# A nanobody interface with an MqsR family toxin

The target was an MqsR family toxin from a type II toxin-antitoxin system of Methylobacter sp. The site lay across a helical face and an adjoining strand, and the binder was a 124-residue nanobody.

Target sequence: MPFFNLDKIREAASQQYIRYKGLKVPKDIRNLGYTLKEVSACIISLTSADFQKTIEYPDQTAHDVYIKNIIREEQTDKIYIKLRLLEDGEIQIVEIGSFHL

Starting nanobody: QVQLQESGGGLVQAGESLRLSCAASGGTSSIFAMGWFRQAPGKEREFVASIILSAGLKYAMDFVKGRFTISRDNSKNTLYLQMNSLKPEDTAVYYCAAAVYVSDLESPSGYGYWGQGTQVTVSS

Here is the predicted structure of the unmutated complex.
Amino acid sequence: MPFFNLDKIREAASQQYIRYKGLKVPKDIRNLGYTLKEVSACIISLTSADFQKTIEYPDQTAHDVYIKNIIREEQTDKIYIKLRLLEDGEIQIVEIGSFHL
Amino acid sequence: QVQLQESGGGLVQAGESLRLSCAASGGTSSIFAMGWFRQAPGKEREFVASIILSAGLKYAMDFVKGRFTISRDNSKNTLYLQMNSLKPEDTAVYYCAAAVYVSDLESPSGYGYWGQGTQVTVSS
């Protein structure tokens, strides 16, 4: 069961309230050829069936891991996604910690 | 009001192909995602494949991977399902569906508009 509520994740992604963690995530996304709209759509498409596990780090932050198969030009991209939901006042933001094949 | 009309169903033998079409009309600018579902006799409506229109992003259930392809012709507001290597277990009524809000797009409840369905029958 995901640690973060998927409905809230989808809503934040639909408004493009998405943050990439560090320098590796945006580089990986660019190298895959995904735009912010495509990343947003991928996050919106997630269901509990895509959920793999929750990772808890030593600082007690939690991240949910998903694997989603995305179909492009008869090729399937099996994407590993690690994310969490951040709250900034009344606004919820999806922070992507991993987005790669 | 979005209206959906499926076509292209029929009776075929195992191993053959069919292409389903879904013509969308009405308030189509509000459509967020379109998808295909199927319902075999005595079973619940089952997700097949979907496309999120803003990014053209596609996904499908594992059981159809490599056999079914979802696509869309933007200029004609038409959704397609190319079904290759058909098996008797693919026999069902196939439904086109449209969602106008962000939702669980693998659930029938995530879609507010439905076509009347087209029958696909695959004989052994």

All structures and effects on binding described here came from prediction, and none from laboratory tests. Residues are numbered sequentially along each chain, without an antibody numbering scheme. Each step was compared with the parent sequence, the best design up to that point. Substitutions were always in the binder, and the residues they touched belong to the target.

## CDR1 and CDR3 beside the helices

The first step was A33S, at a CDR1 alanine with no steady target contact. With it in the binder, predicted affinity fell. The variant could not be placed reliably on the target, which the contacts did not explain.

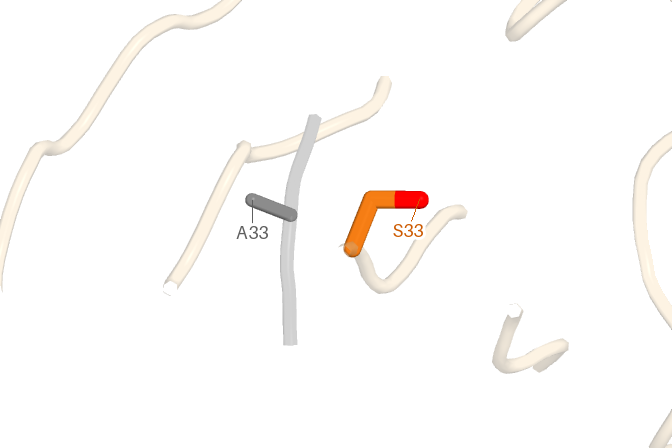
Close-up of A33S, with no target residue near enough to draw; in all close-ups the old side chain is gray, the new one orange and target residues blue. Each close-up shows one of several predicted models, with close polar atoms joined by dashes; the text counts only contacts that most of the models share.

Y101K replaced a CDR3 tyrosine that also lacked a steady contact. Taken alone, it was predicted to bind far more tightly, and it became the parent sequence. The lysine made no lasting contact either, so any benefit was presumably indirect, perhaps through loop shape or overall charge.

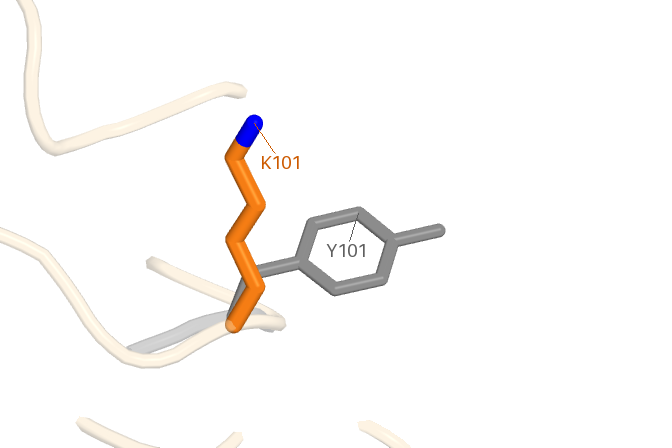
Close-up of Y101K, with no target residue within drawing range.

V102F enlarged a CDR3 valine that rested against the target's R10 and S14. Its predicted effect was to weaken binding greatly. No dependable pose emerged, suggesting that the ring was too bulky for that helix surface.

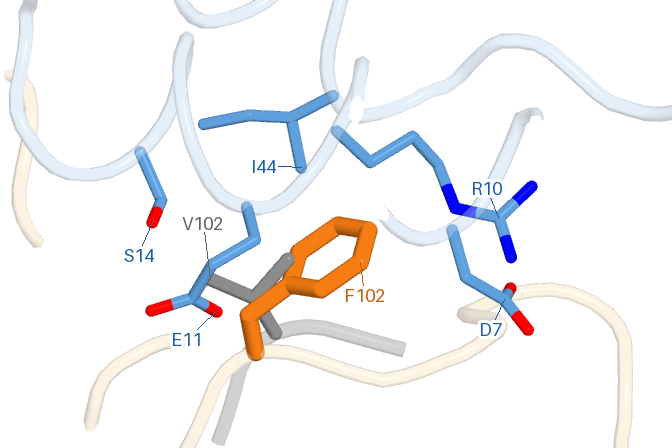
V102F with target residues D7, R10, E11, S14 and I44.

The next step combined A55P, Y59G, S103G and E106R. A55 had touched the target's E38, Y59 lay against S45 and K68, S103 grazed R10 and I44, and E106 met T47 and formed a salt bridge with K68, near the like-charged D50. The set made for a much worse predicted binder, with no reliable placement. Putting arginine beside the positive K68 was one plausible cause among four changes.

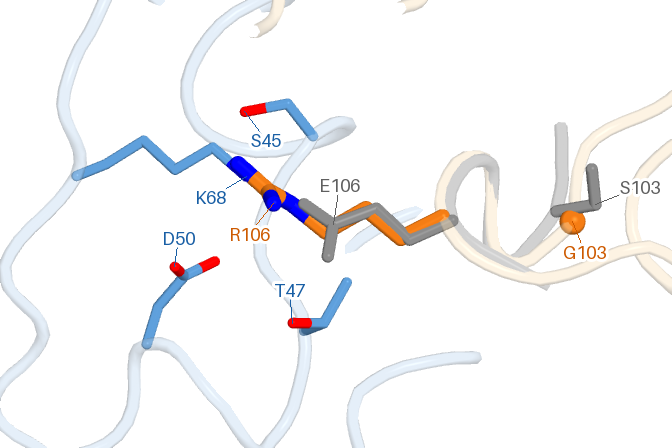
E106R and S103G laid onto the earlier design's pose, with target S45, T47, D50 and K68.

## CDR2 and the rim of the site

L57F changed a CDR2 leucine nestled among the target's E38, A41, C42 and I70. With phenylalanine there, modelled affinity dropped. The ring kept A41, C42 and I70 but lost E38, and probably fitted this largely nonpolar patch less well than a branched chain.

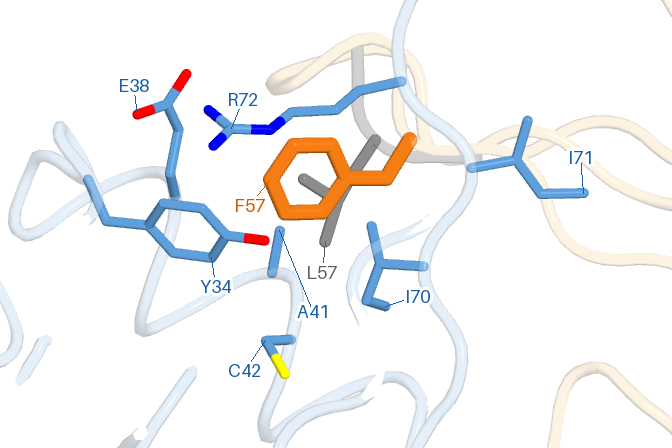
L57F among target Y34, E38, A41, C42, I70, I71 and R72.

D104N removed the charge from a CDR3 aspartate that only brushed the target's R10 and T47. This variant was expected to bind about as tightly as the parent sequence and was not kept. Asparagine made the same faint contacts, so the charge apparently mattered little.

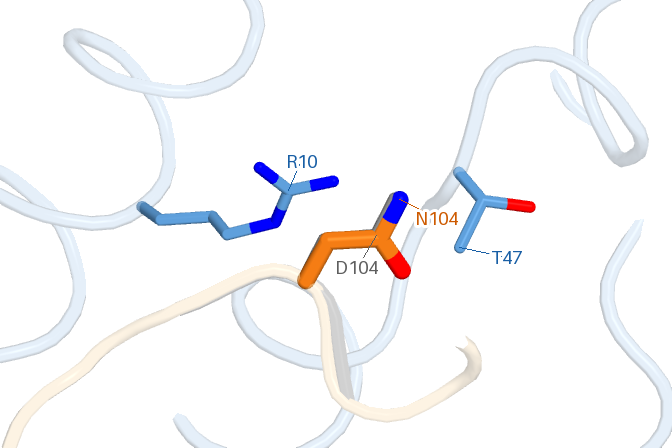
D104N beside target R10 and T47.

K58T altered a CDR2 residue whose backbone hydrogen-bonded to that of the target's I71. What it did to predicted binding was weaken it. Threonine preserved that bond and added another to the I71 backbone, so the contacts did not account for the decline.

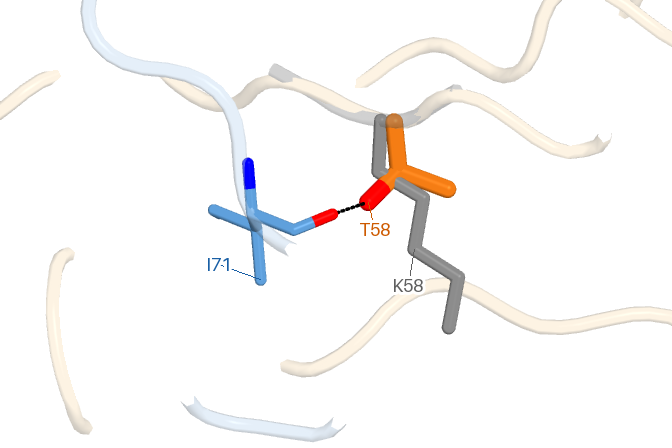
K58T beside target I71.

G56N gave a side chain to a CDR2 glycine with no steady contact. It made for a better binder in the prediction and was carried forward. Asparagine only skimmed the target's I71, so the gain may have come from the shape of the CDR2 turn, where asparagine can often adopt glycine-like backbone angles.

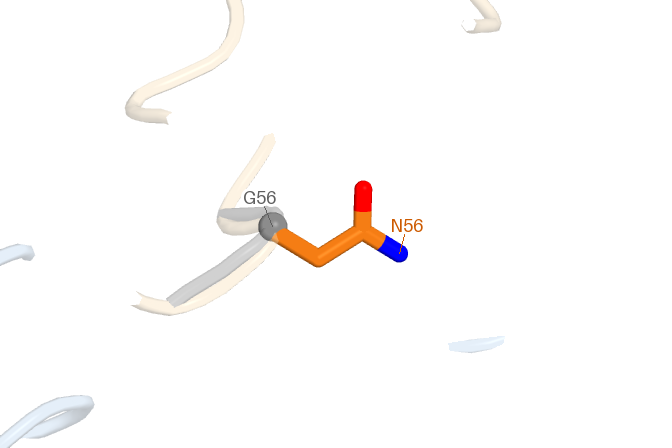
Close-up of G56N, with no target residue close enough to show.

## The loops across the helical face

N56K, L57I, S103T and D104L came together. L57 had sat on the target's E38, A41, C42 and I70, while N56 lightly touched I71, S103 touched R10 and I44 as lightly, and D104 brushed R10 and T47. With all four in place, computed affinity fell sharply.

The pose shifted. K56 reached the target's G33 and E38, I57 traded A41 and C42 for Y34, T103 grazed S14 and I44, and L104 settled on R10, S14 and I44. Other contacts formed too, but the binder's I52, A55 and V102 lost I44, E38 and R10 respectively. The new contacts apparently did not make up for the original fit.

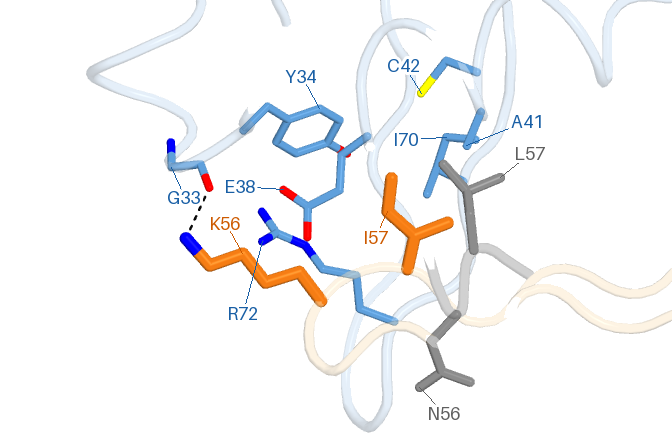
L57I and N56K with target G33, Y34, E38, A41, C42, I70 and R72.

Another step joined I52N, S54T, S103T and E106P. I52 had covered the target's A41 and I44, S54 grazed K37, S103 grazed R10 and I44, and E106 engaged T47 and K68. This variant was predicted to bind much less tightly and had no trustworthy pose. Losing either the nonpolar contact or the salt bridge could have been responsible.

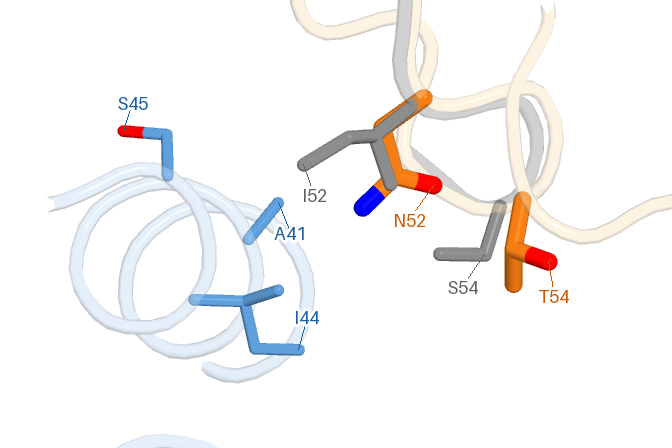
I52N and S54T laid onto the earlier design's pose, with target A41, I44 and S45.

A33S, V100T, S103G and L105I were then tried together. Only S103 had a contact, a faint one with the target's R10 and I44. Their predicted effect was to strengthen binding, and all four entered the parent sequence.

I105 now rested on the target's S45, G103 kept its faint contacts, and S33 and T100 made no steady ones. The binder's L57 exchanged C42 for R72, Y59 gained I70, and E106 was no longer close to D50. A modest reseating may have helped, but no single substitution could be credited. A33S had been unfavorable alone in the starting design, so it was either outweighed here or dependent on context.

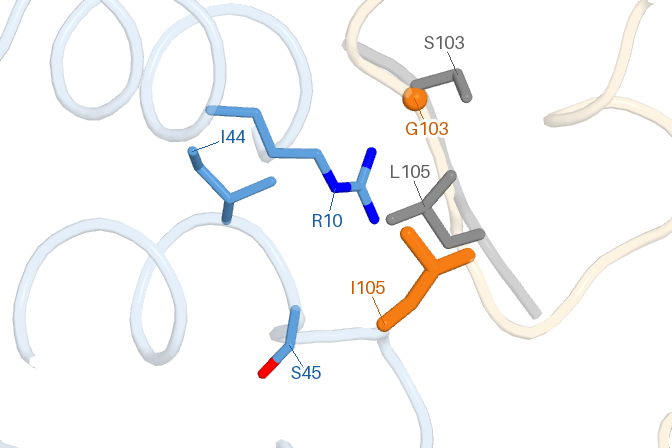
S103G and L105I with target R10, I44 and S45.

N56D put a charge on the asparagine that skimmed the target's I71. When it went into the binder, predicted affinity declined. Aspartate kept that light touch, and the binder's Y59 gained a hydrogen bond to the target's A41 backbone. These contacts offered no explanation, though a negative charge may have been unwelcome near the target's E38.

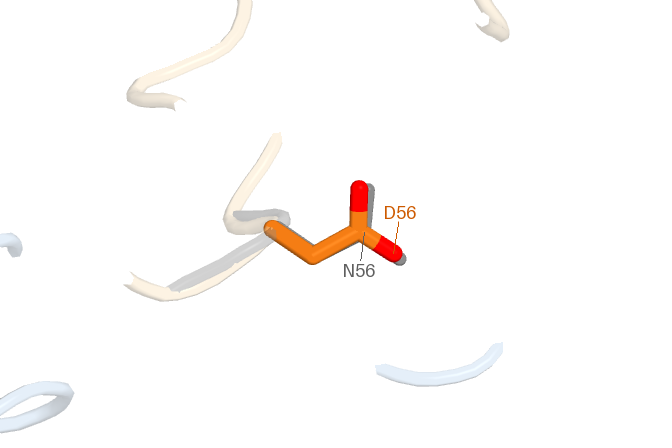
Close-up of N56D, with no target residue near enough to appear.

S54G, K58N, Y59P and I105M followed. S54 had grazed the target's K37, K58 paired with I71 and by now formed a salt bridge with E74, Y59 lay on S45, K68 and I70, and I105 touched S45. The combination was expected to bind far more weakly, and its position on the target was unresolved. Proline may have distorted the neighboring backbone pairing, although it was not tested alone.

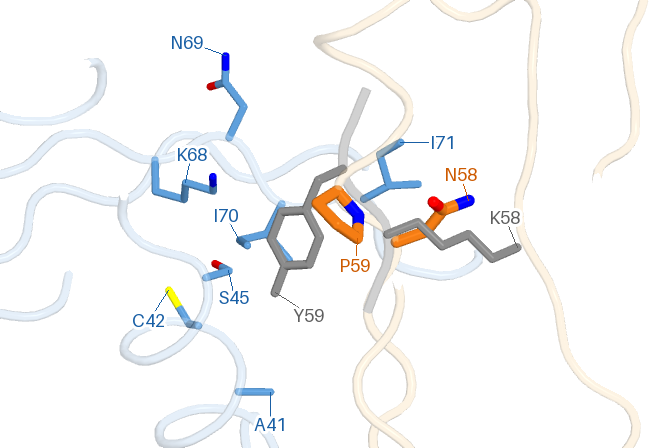
Y59P and K58N with target A41, C42, S45 and K68 through I71.

The next set was S54L, V102A, G103L and E106G. S54 had brushed the target's K37, V102 leaned on R10, G103 brushed R10 and I44, and E106 held T47 and K68. Together they greatly weakened modelled binding and left no convincing pose. Trimming two contacting side chains while enlarging two small ones probably spoiled the fit.

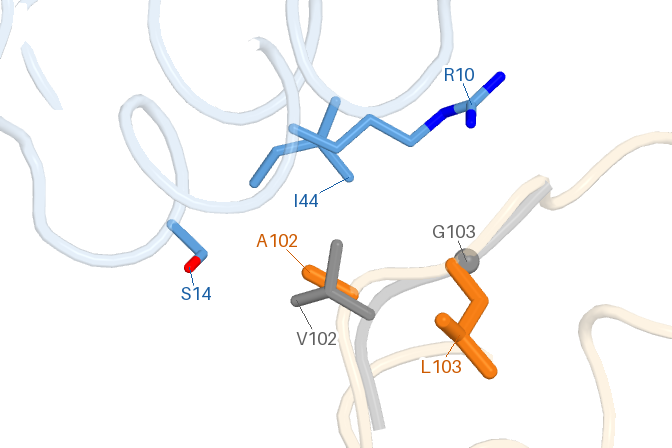
V102A and G103L with target R10, S14 and I44.

## Between the target's E38 and K68

E106H changed only the glutamate that touched the target's T47 and formed the salt bridge with K68. It made for a far worse predicted binder. Histidine still touched T47 and hydrogen-bonded to K68, which suggested that the negative charge was what mattered. The earlier arginine, proline and glycine variants were consistent with this.

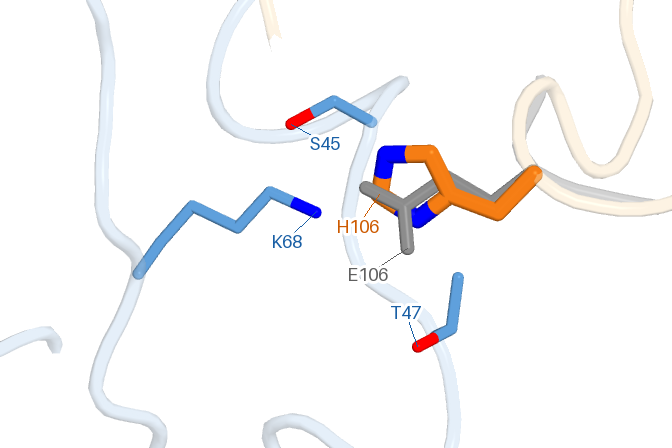
E106H with target S45, T47 and K68.

A55L enlarged the CDR2 alanine lying against the target's E38. With leucine in its place, computed affinity dropped steeply. No reliable pose was found, probably because there was little room against the helix.

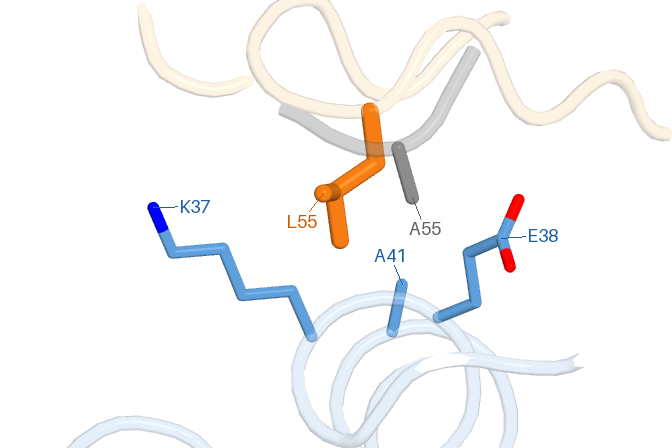
A55L with target K37, E38 and A41.

Y59V shortened the tyrosine that spanned the target's S45, K68 and I70. On its own, this substitution was predicted to tighten binding, and it was kept. Valine only grazed those residues and N69. The binder's L57 regained C42 while losing E38 and R72, and E106 was again near D50. A compact, strand-favoring side chain may have let CDR2 settle better. The glycine and proline tried here, both in combinations, favor strands much less.

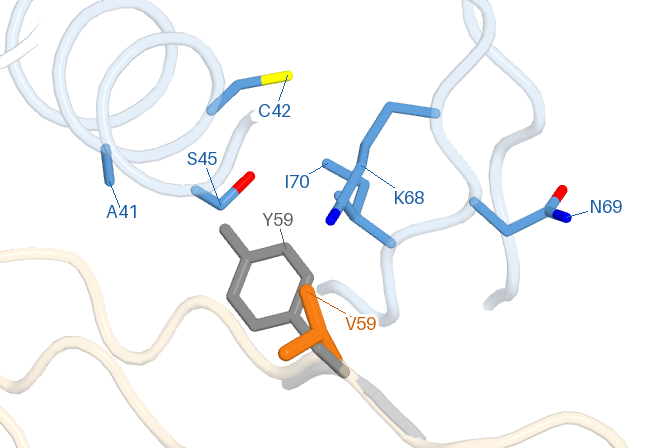
Y59V with target A41, C42, S45, K68, N69 and I70.

I52L, L57Q, V102I and D104E were introduced together. I52 had touched the target's A41, I44 and S45, L57 sat on A41, C42 and I70, V102 met R10 and S14, and D104 brushed R10 and T47. This variant was expected to bind much less tightly. L52 kept only I44, Q57 retained its neighbors and hydrogen-bonded to the C42 backbone, I102 kept both contacts, and E104 rested on T47. Poorer nonpolar packing at positions 52 and 57 was a plausible but unisolated cause.

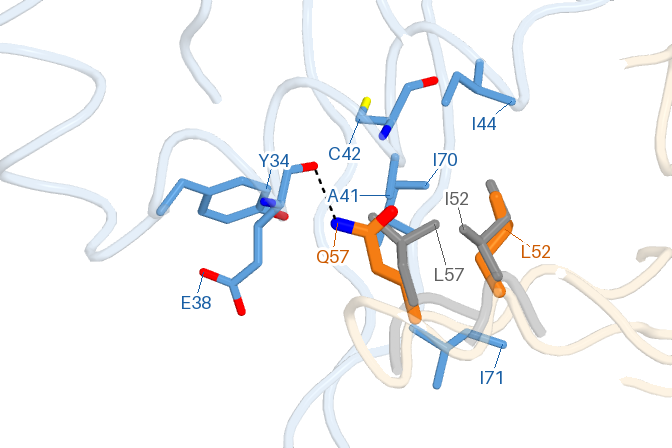
L57Q and I52L with target Y34, E38, A41, C42, I44, I70 and I71.

## The resulting interface

The best design carried A33S, G56N, Y59V, V100T, Y101K, S103G and L105I. It was predicted to bind far better than the start, with a confidently modelled interface.

Best design: QVQLQESGGGLVQAGESLRLSCAASGGTSSIFSMGWFRQAPGKEREFVASIILSANLKVAMDFVKGRFTISRDNSKNTLYLQMNSLKPEDTAVYYCAAATKVGDIESPSGYGYWGQGTQVTVSS

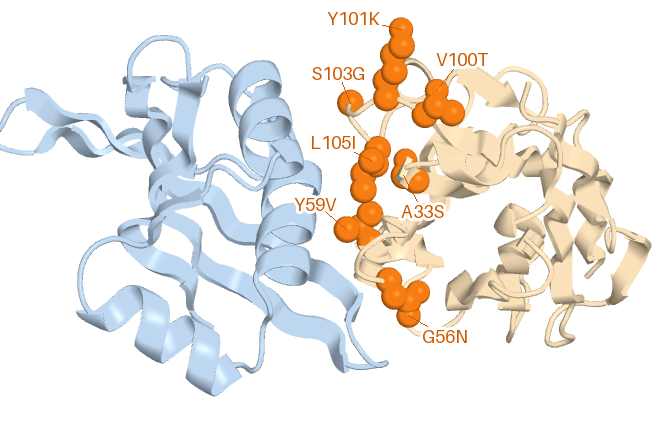
The whole final complex, with the target pale blue, the binder pale orange and side chains that differ from the start as orange spheres.

The predictions favored a nonpolar core, with the binder's F32, I52, L57 and I105 covering the target's A41, C42, I44, S45 and I70. They also favored K58, whose backbone paired with the target's I71, and E106 opposite K68, despite the nearby D50. Compact side chains suited the binder's other contacts: alanine at 55 against E38, valine at 59 beside the strand, and valine at 102 against R10 and S14. Away from the core, asparagine at 56 and lysine at 101 were preferred, for reasons the contacts left open.

The changes to avoid, by the same predictions, were added bulk at binder positions 55, 57 and 102, threonine at 58, aspartate at 56 and loss of the negative charge at 106. Extra hydrogen bonds or contacts did not by themselves improve predicted binding.